# Minibinder design review: IrrE N-terminal-like domain-containing protein

The target is an IrrE N-terminal-like domain-containing protein.

Target sequence: MNLYELYDFAVDQGIDVDWYTMPFAKSFSIFIPSLDRRAIALDPWKFETVADEFTTLGHEVGHCMTYSFYNRWAACDVKKKHENRADKWEIEQFLPLDALEAAAHEGCTEVWDLAERFGVTEDLVRKAICWYKHGNLAVDQYL

Starting binder sequence: SNEKFEDTKEGILKAIEEIKELSKYYTPDEIAKKLKNRVSPKLFRMILDYLSDNDVDEGLKNITMTVVIILFIKIKVQQ

Backbone model:
């Protein structure tokens, strides 16, 4: 799946995807109960690469597909749980274990090489490896 | 009040303050409903620029941005 196909997927799911200049975030997702609509806001000025845009949009689509939305009063552990749910969805869609294993059998095992092969950020690859090896997304704990 | 906010710095500050006060009682979707037709498209962009350029509480930034984006989407859906 490429970036254009990911935008098309979001639209096909009935998710509004729009671009805004935003004050402190490069992406944002919301649920609007009065309209029964999910929406994603992206700031294209904050993306450095196509892989960054793809990975960021995939994260927000993950929030929308899992309905992992939280308010500003939510406890930190609740917010982290919702964020992890969105990340797990994205990992399972774009870095499924069988695809990573197939790449390893072909000799593609370095984080940078996997990121290039799958069109995602190195950070998402590190999260995926951490998830499949350890069952959590705490990448920094395994350095 | 049902008065439109002026497309000025004073109007920006009044809109943000009303959102702050309403956020004590209402969700962003409910706030957007209460602000419908009171915020011009020009003022939406002025509010976002103000939040980028100034030291505003992160929680207030988040809810204000959420409300403004909901207002944009409601306008788009009605067209």
């Amino acid at each position: 799946m490429n970036l254009y196909e990911l935008y098309d997927f979001a639209v096909d799911q009935g998710i509004d995807v729009d671009w805004y200049t935003m004050p402190f975030a490069k992406s944002f997702s919301i649920f609007i109960p009065s309209l029964d609509r999910r929406a994603i806001a992206l700031d294209p000025w904050k993306f450095e690469t196509v892989a960054d845009e793809f990975t960021t949009l995939g994260h927000e689509v993950g929030h929308c597909m899992t309905y992992s939305f939280y308010n500003r009063w939510a406890a930190c552990d609740v917010k982290k749980k919702h964020e992890n749910r969105a990340d797990k969805w994205e990992i399972e869609q774009f870095l499924p274990l069988d695809a990573l294993e197939a790449a390893a059998h072909e000799g593609c095992t370095e984080v940078w090489d996997l990121a290039e092969r799958f069109g995602v950020t190195e950070d998402l690859v590190r999260k995926a490896i951490c998830w499949y090896k350890h069952g959590n997304l705490a990448v920094d704990q395994y350095l | 009040s049902n008065e439109k906010f002026e497309d000025t710095k004073e109007g920006i500050l009044k809109a943000i303050e009303e959102i702050k006060e309403l956020s004590k009682y209402y969700t962003p979707d409910e706030i957007a409903k209460k602000l419908k037709n009171r915020v011009s498209p020009k003022l939406f962009r002025m509010i976002l620029d103000y939040l980028s350029d100034n030291d505003v509480d992160e929680g207030l930034k988040n809810i204000t941005m959420t409300v403004v984006i909901i207002l944009f989407i409601k306008i788009k859906v009605q067209q």

All structures and binding outcomes here are computed predictions, with no measurements behind them.

1. It would seem that S52A+G59I leaves predicted affinity for the target lower. In the starting binder, S52 on helix 3 rests against target P23, and G59 on helix 4 grazes target R72. The candidate cannot be placed reliably on the target, so contacts cannot explain the loss. Neither edit is kept.

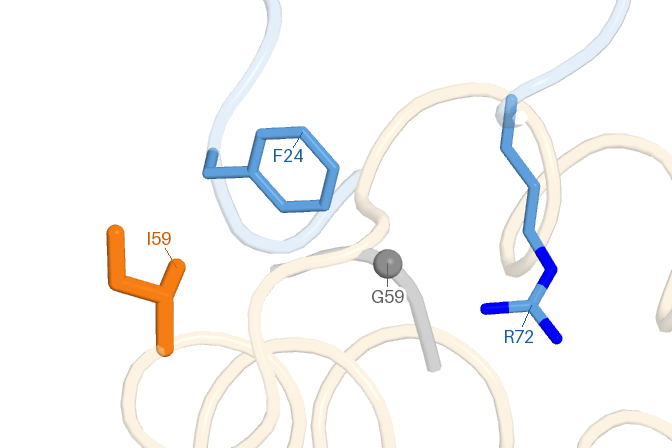
G59I, laid onto the earlier design's pose, with the old side chain in gray, the new one in orange and target F24 and R72 in blue. Throughout, dashed lines are the polar contacts of just the one model drawn; the text counts only contacts that most of the models share.

2. Under L48V+G59D, predicted affinity goes up. Binder residue 48, on helix 3, still brushes target T21 but no longer P23, while D59 only grazes target R72, as the glycine did. A carboxylate near that arginine may offer some attraction, but such faint contacts do not show which edit matters. Both are carried forward.

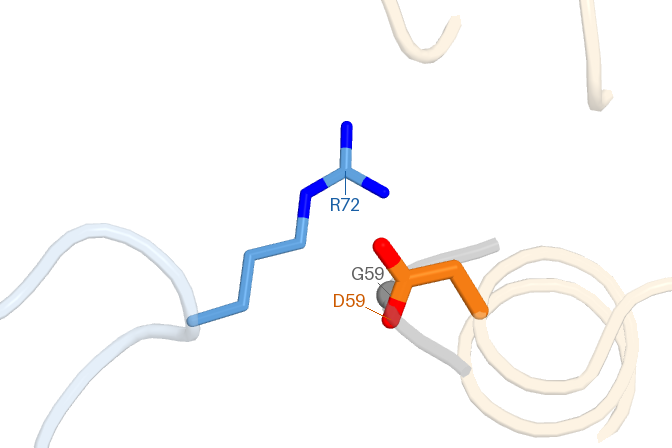
G59D beside target R72.

3. When V48L is introduced into the best design so far, modelled binding is weakened. Leucine exchanges a marginal contact with target T21 for one with Y20, and binder M65 regains contact with target F28. Since D59 is unchanged, this reversal shows that valine is preferred in this background, though the contacts do not say why. V48 stays.

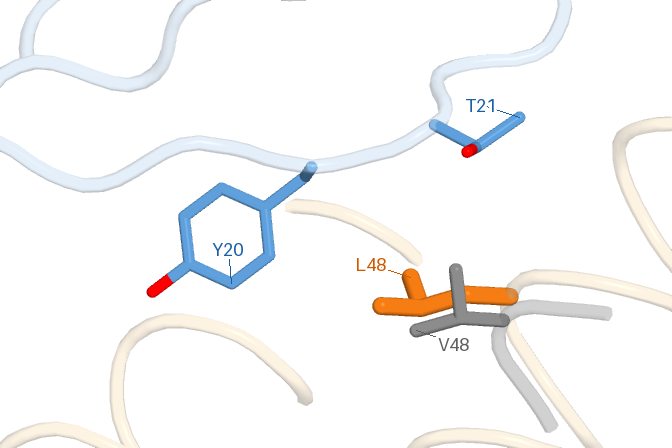
V48L with target Y20 and T21.

4. Logged N62Y. Predicted affinity: improved. The asparagine on binder helix 4 meets only target F24, whereas tyrosine reaches F24, F28 and R72. Its broad ring probably suits a patch made of phenylalanines and a long arginine side chain. Next door, binder I63 shifts from target R72 to W73. Y62 is carried forward.

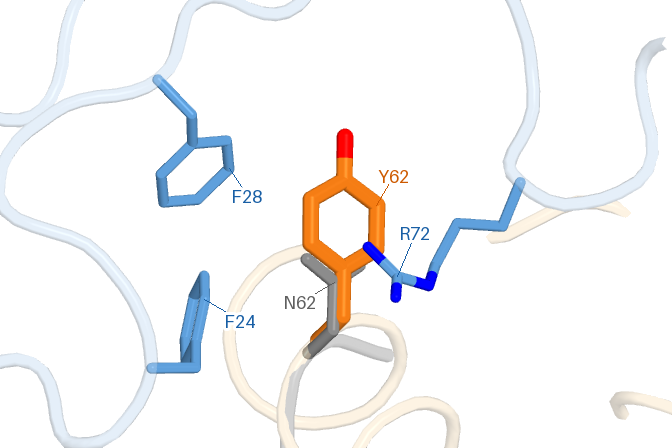
N62Y with target F24, F28 and R72.

5. It would seem that M65L leaves computed affinity lower. Binder M65 lies across target Y20, F24 and F28; leucine keeps the phenylalanines but trades Y20 for M22. In this background, the flexible, unbranched methionine may follow the aromatic surface more closely. M65 stays.

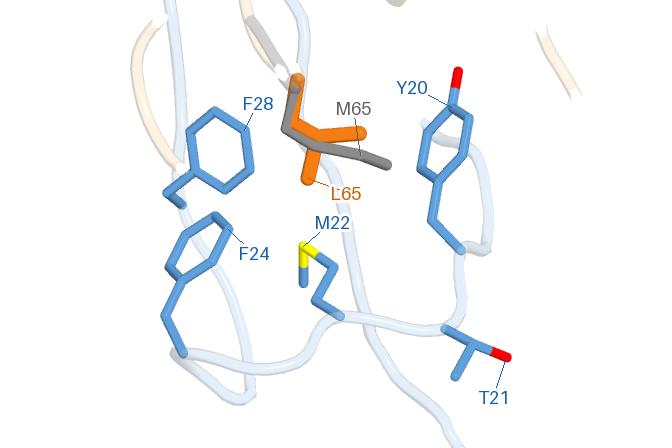
M65L among target Y20, M22, F24 and F28.

6. Under K61I+M65V, predicted affinity goes down. Binder I61 touches target P23 and F24 just as the lysine did, while V65 holds target F24 and F28 but loses Y20. Valine's short reach is a plausible cause, although both new residues are beta-branched and could also suit helix 4 less well. Both edits are dropped.

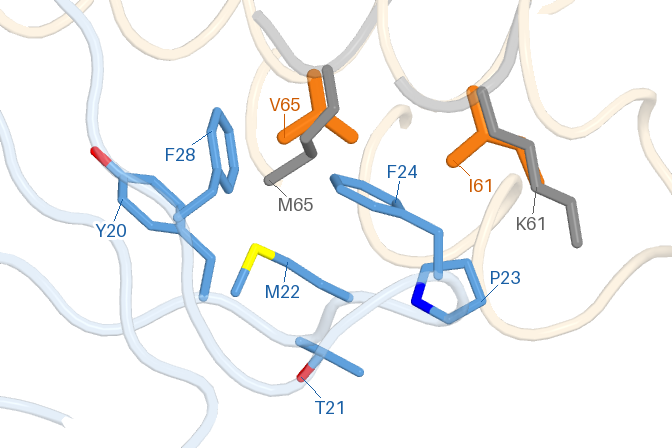
K61I+M65V with target Y20, P23, F24 and F28.

7. When V48L+I73V is introduced into the best design so far, predicted binding is improved. Binder L48 now sits against target Y20, and V73 adds target L35 to the D16 and I32 contacts that isoleucine made. Binder D59 and Y62 also gain target W73. The smaller residue at 73 may let helix 4 settle differently, but this candidate cannot apportion the credit. Both edits are kept.

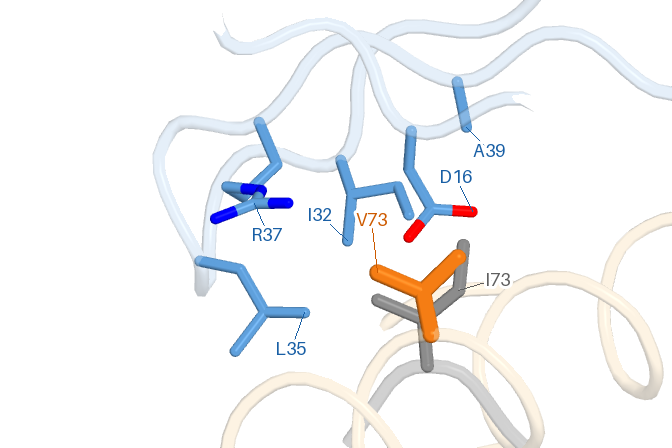
I73V with target D16, I32, L35, R37 and A39.

8. Logged F72N. Computed affinity: improved. Binder F72 leans on target Y20, while the asparagine hydrogen-bonds to both Y20 and the nearby strand residue D18. With a hydroxyl and a carboxylate on offer, this part of the target appears better served by a small amide than by a nonpolar ring. N72 is carried forward.

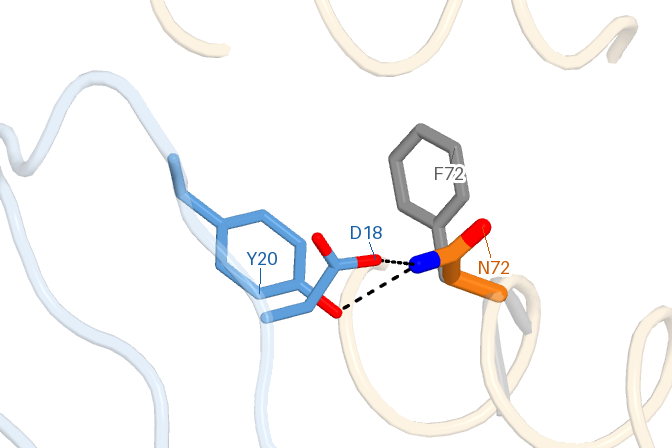
F72N beside target D18 and Y20.

9. It would seem that E58I+K61Y leaves predicted affinity lower. Binder I58 makes firmer contact with target F24 than the glutamate did, and Y61 adds F24 to the lysine's contact with target P23. Meanwhile, binder L48, D49 and L51 lose their hold on target Y20, T21 and P23, respectively. Extra bulk around F24 may come at the expense of helix 3. Neither edit is kept.

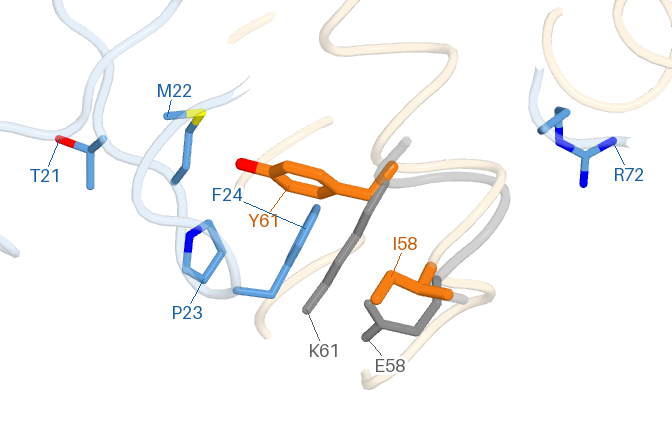
E58I+K61Y with target T21, M22, P23, F24 and R72.

10. Under D59M+K74F, modelled affinity goes down sharply. Binder M59 touches target R72 and W73 but cannot form the aspartate's salt bridge to R72, and binder Y62 loses its hydrogen bond to that arginine's backbone. Binder F74 meets target L35, as the lysine did. The lost charge pair is the likelier cause, though it is not tested alone. Both edits are dropped.

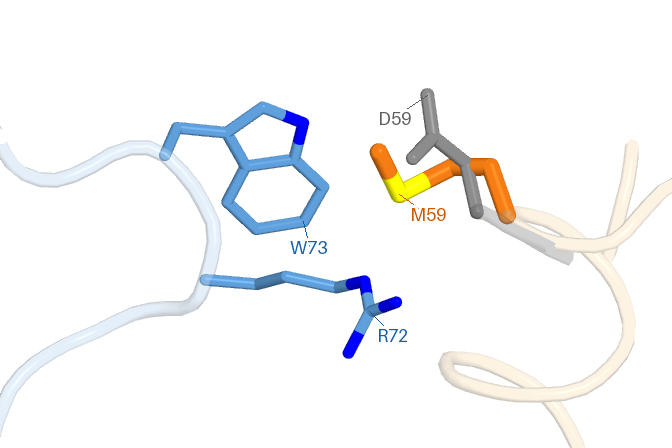
D59M with target R72 and W73.

11. When D29V+E58D is introduced into the best design so far, predicted binding is weakened. Binder D29, on helix 2, hydrogen-bonds to the side chain and backbone of target S34; valine has no polar group to do so and merely skims P33 and S34. Binder residue 58 is peripheral in either form, which suggests that the lost hydrogen bonds matter more. Neither edit is kept.

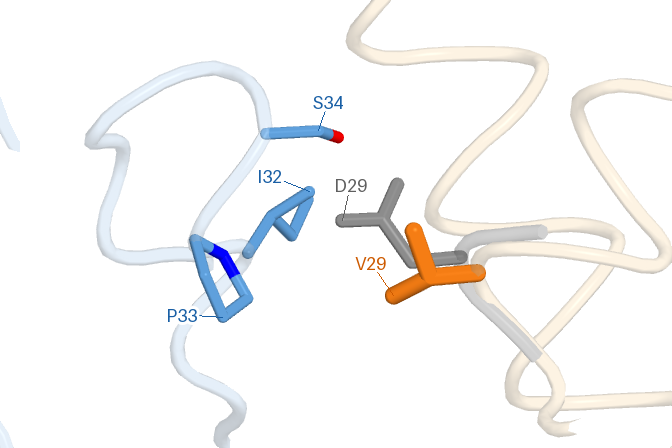
D29V near target I32, P33 and S34.

12. Logged V73I. Predicted affinity: much worsened. Isoleucine retains target D16 and I32 but loses L35, and distant contacts go too, including those of binder D49 with target T21 and binder Y62 with target N71. This reversal isolates the value of V73 and suggests that one extra methylene is enough to alter how the binder sits. V73 stays.

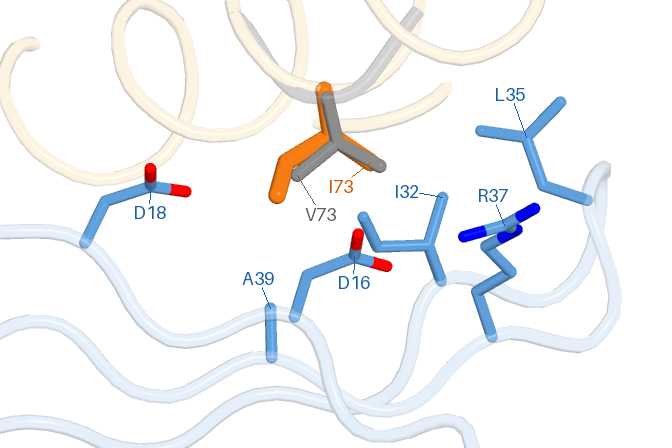
V73I among target D16, I32, L35 and R37.

13. It would seem that L48W+M65A leaves computed affinity far lower. Binder W48 extends beyond target Y20 to M22 and P23, but A65 keeps only F24 from the methionine's spread over target Y20, M22, P23 and F24. Alanine may leave a hollow, tryptophan may crowd the loop, or both. The edits are dropped.

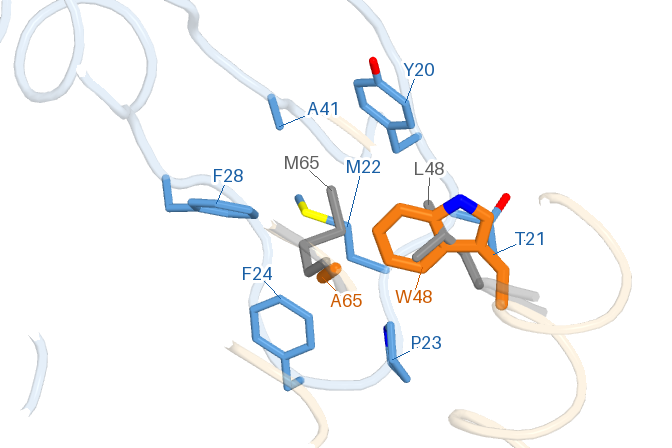
L48W+M65A with target Y20, M22, P23 and F24.

14. Under I63V, predicted affinity holds about steady. Binder I63 rests on target W73, whereas valine makes no lasting contact with the target. That contact seems dispensable, perhaps because binder D59 and Y62 also cover the tryptophan. With nothing gained, I63 stays.

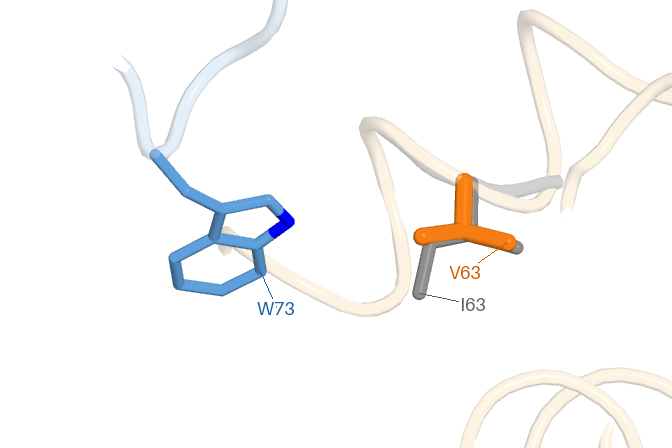
I63V beside target W73.

15. When M65L is introduced into the best design so far, modelled binding is left essentially unchanged. Leucine keeps target M22, P23 and F24 and exchanges Y20 for F28. The same edit was unfavorable in candidate 5, where it also lost Y20; that loss may matter less now that binder L48 lies against the tyrosine. M65 is retained.

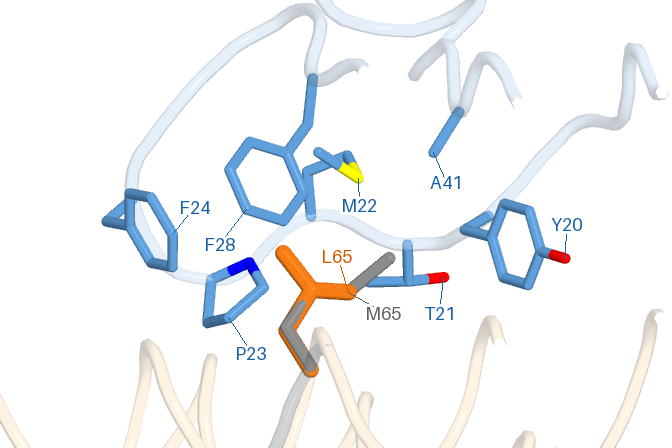
M65L among target Y20, M22, P23, F24 and F28.

16. Logged D59E+M65R. Predicted affinity: much worsened. Binder E59 keeps the negative charge but hydrogen-bonds to target W73 instead of pairing with R72. Binder R65 touches target M22, P23 and F28 and hydrogen-bonds to the P23 backbone, giving up Y20 and F24. Either the missing salt bridge or a charge in a largely nonpolar patch could be responsible. Neither edit is kept.

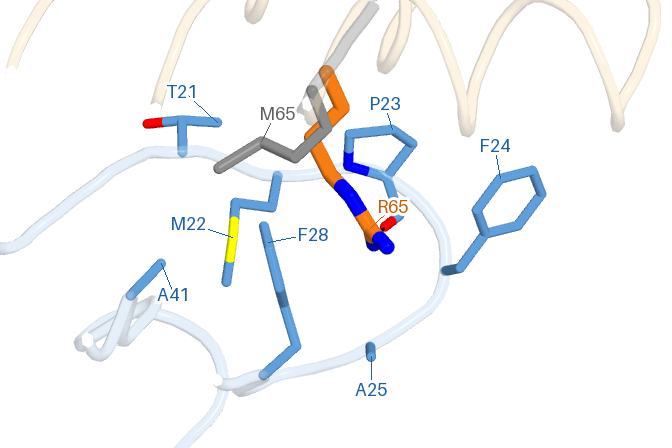
M65R with target M22, P23, F24 and F28.

The best design overall is candidate 8, which is predicted to bind far better than the start. It carries G59D+N62Y+F72N+I73V, with position 48 back at leucine.

Final binder sequence: SNEKFEDTKEGILKAIEEIKELSKYYTPDEIAKKLKNRVSPKLFRMILDYLSDNDVDEDLKYITMTVVIILNVKIKVQQ

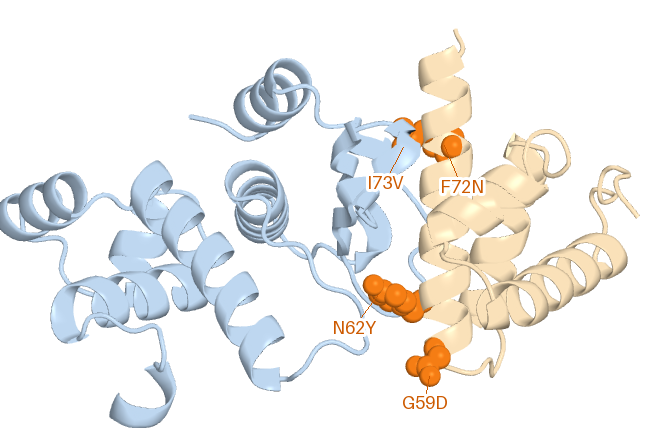
The whole final complex, with the target in pale blue, the binder in pale orange and side chains that differ from the start as orange spheres.

The predictions favor an interface carried by binder helix 4, with a nonpolar middle. An aromatic Y62 spans target F24, F28 and the loop from N71 to W73. Position 65 calls for a sizeable hydrophobic side chain against the target loop from Y20 to F24: methionine is the safer choice, with leucine matching it only in the final background. Binder T66, I69 and I70 cover the target strand from F28 to I32, although none was varied. At binder position 73, beside target D16, I32 and L35, valine is strongly preferred to isoleucine.

Around that middle, the predictions favor matched polar groups: binder N72 with target D18 and Y20 and, on the evidence of paired edits, binder D59 with target R72 and binder D29 with target S34. Binder K76, never edited, forms salt bridges with target D16 and D18. Helix 3 adds support through L48, D49 and L51, though the preference at 48 may depend on the background.

The changes to avoid are extra bulk at binder position 73 and, with less certainty because they came in pairs, short or charged side chains at 65, replacement of the aspartates at 29 and 59, and bulky hydrophobic residues at 58 and 61. Several of these add local contacts while others are lost elsewhere, and predicted affinity falls.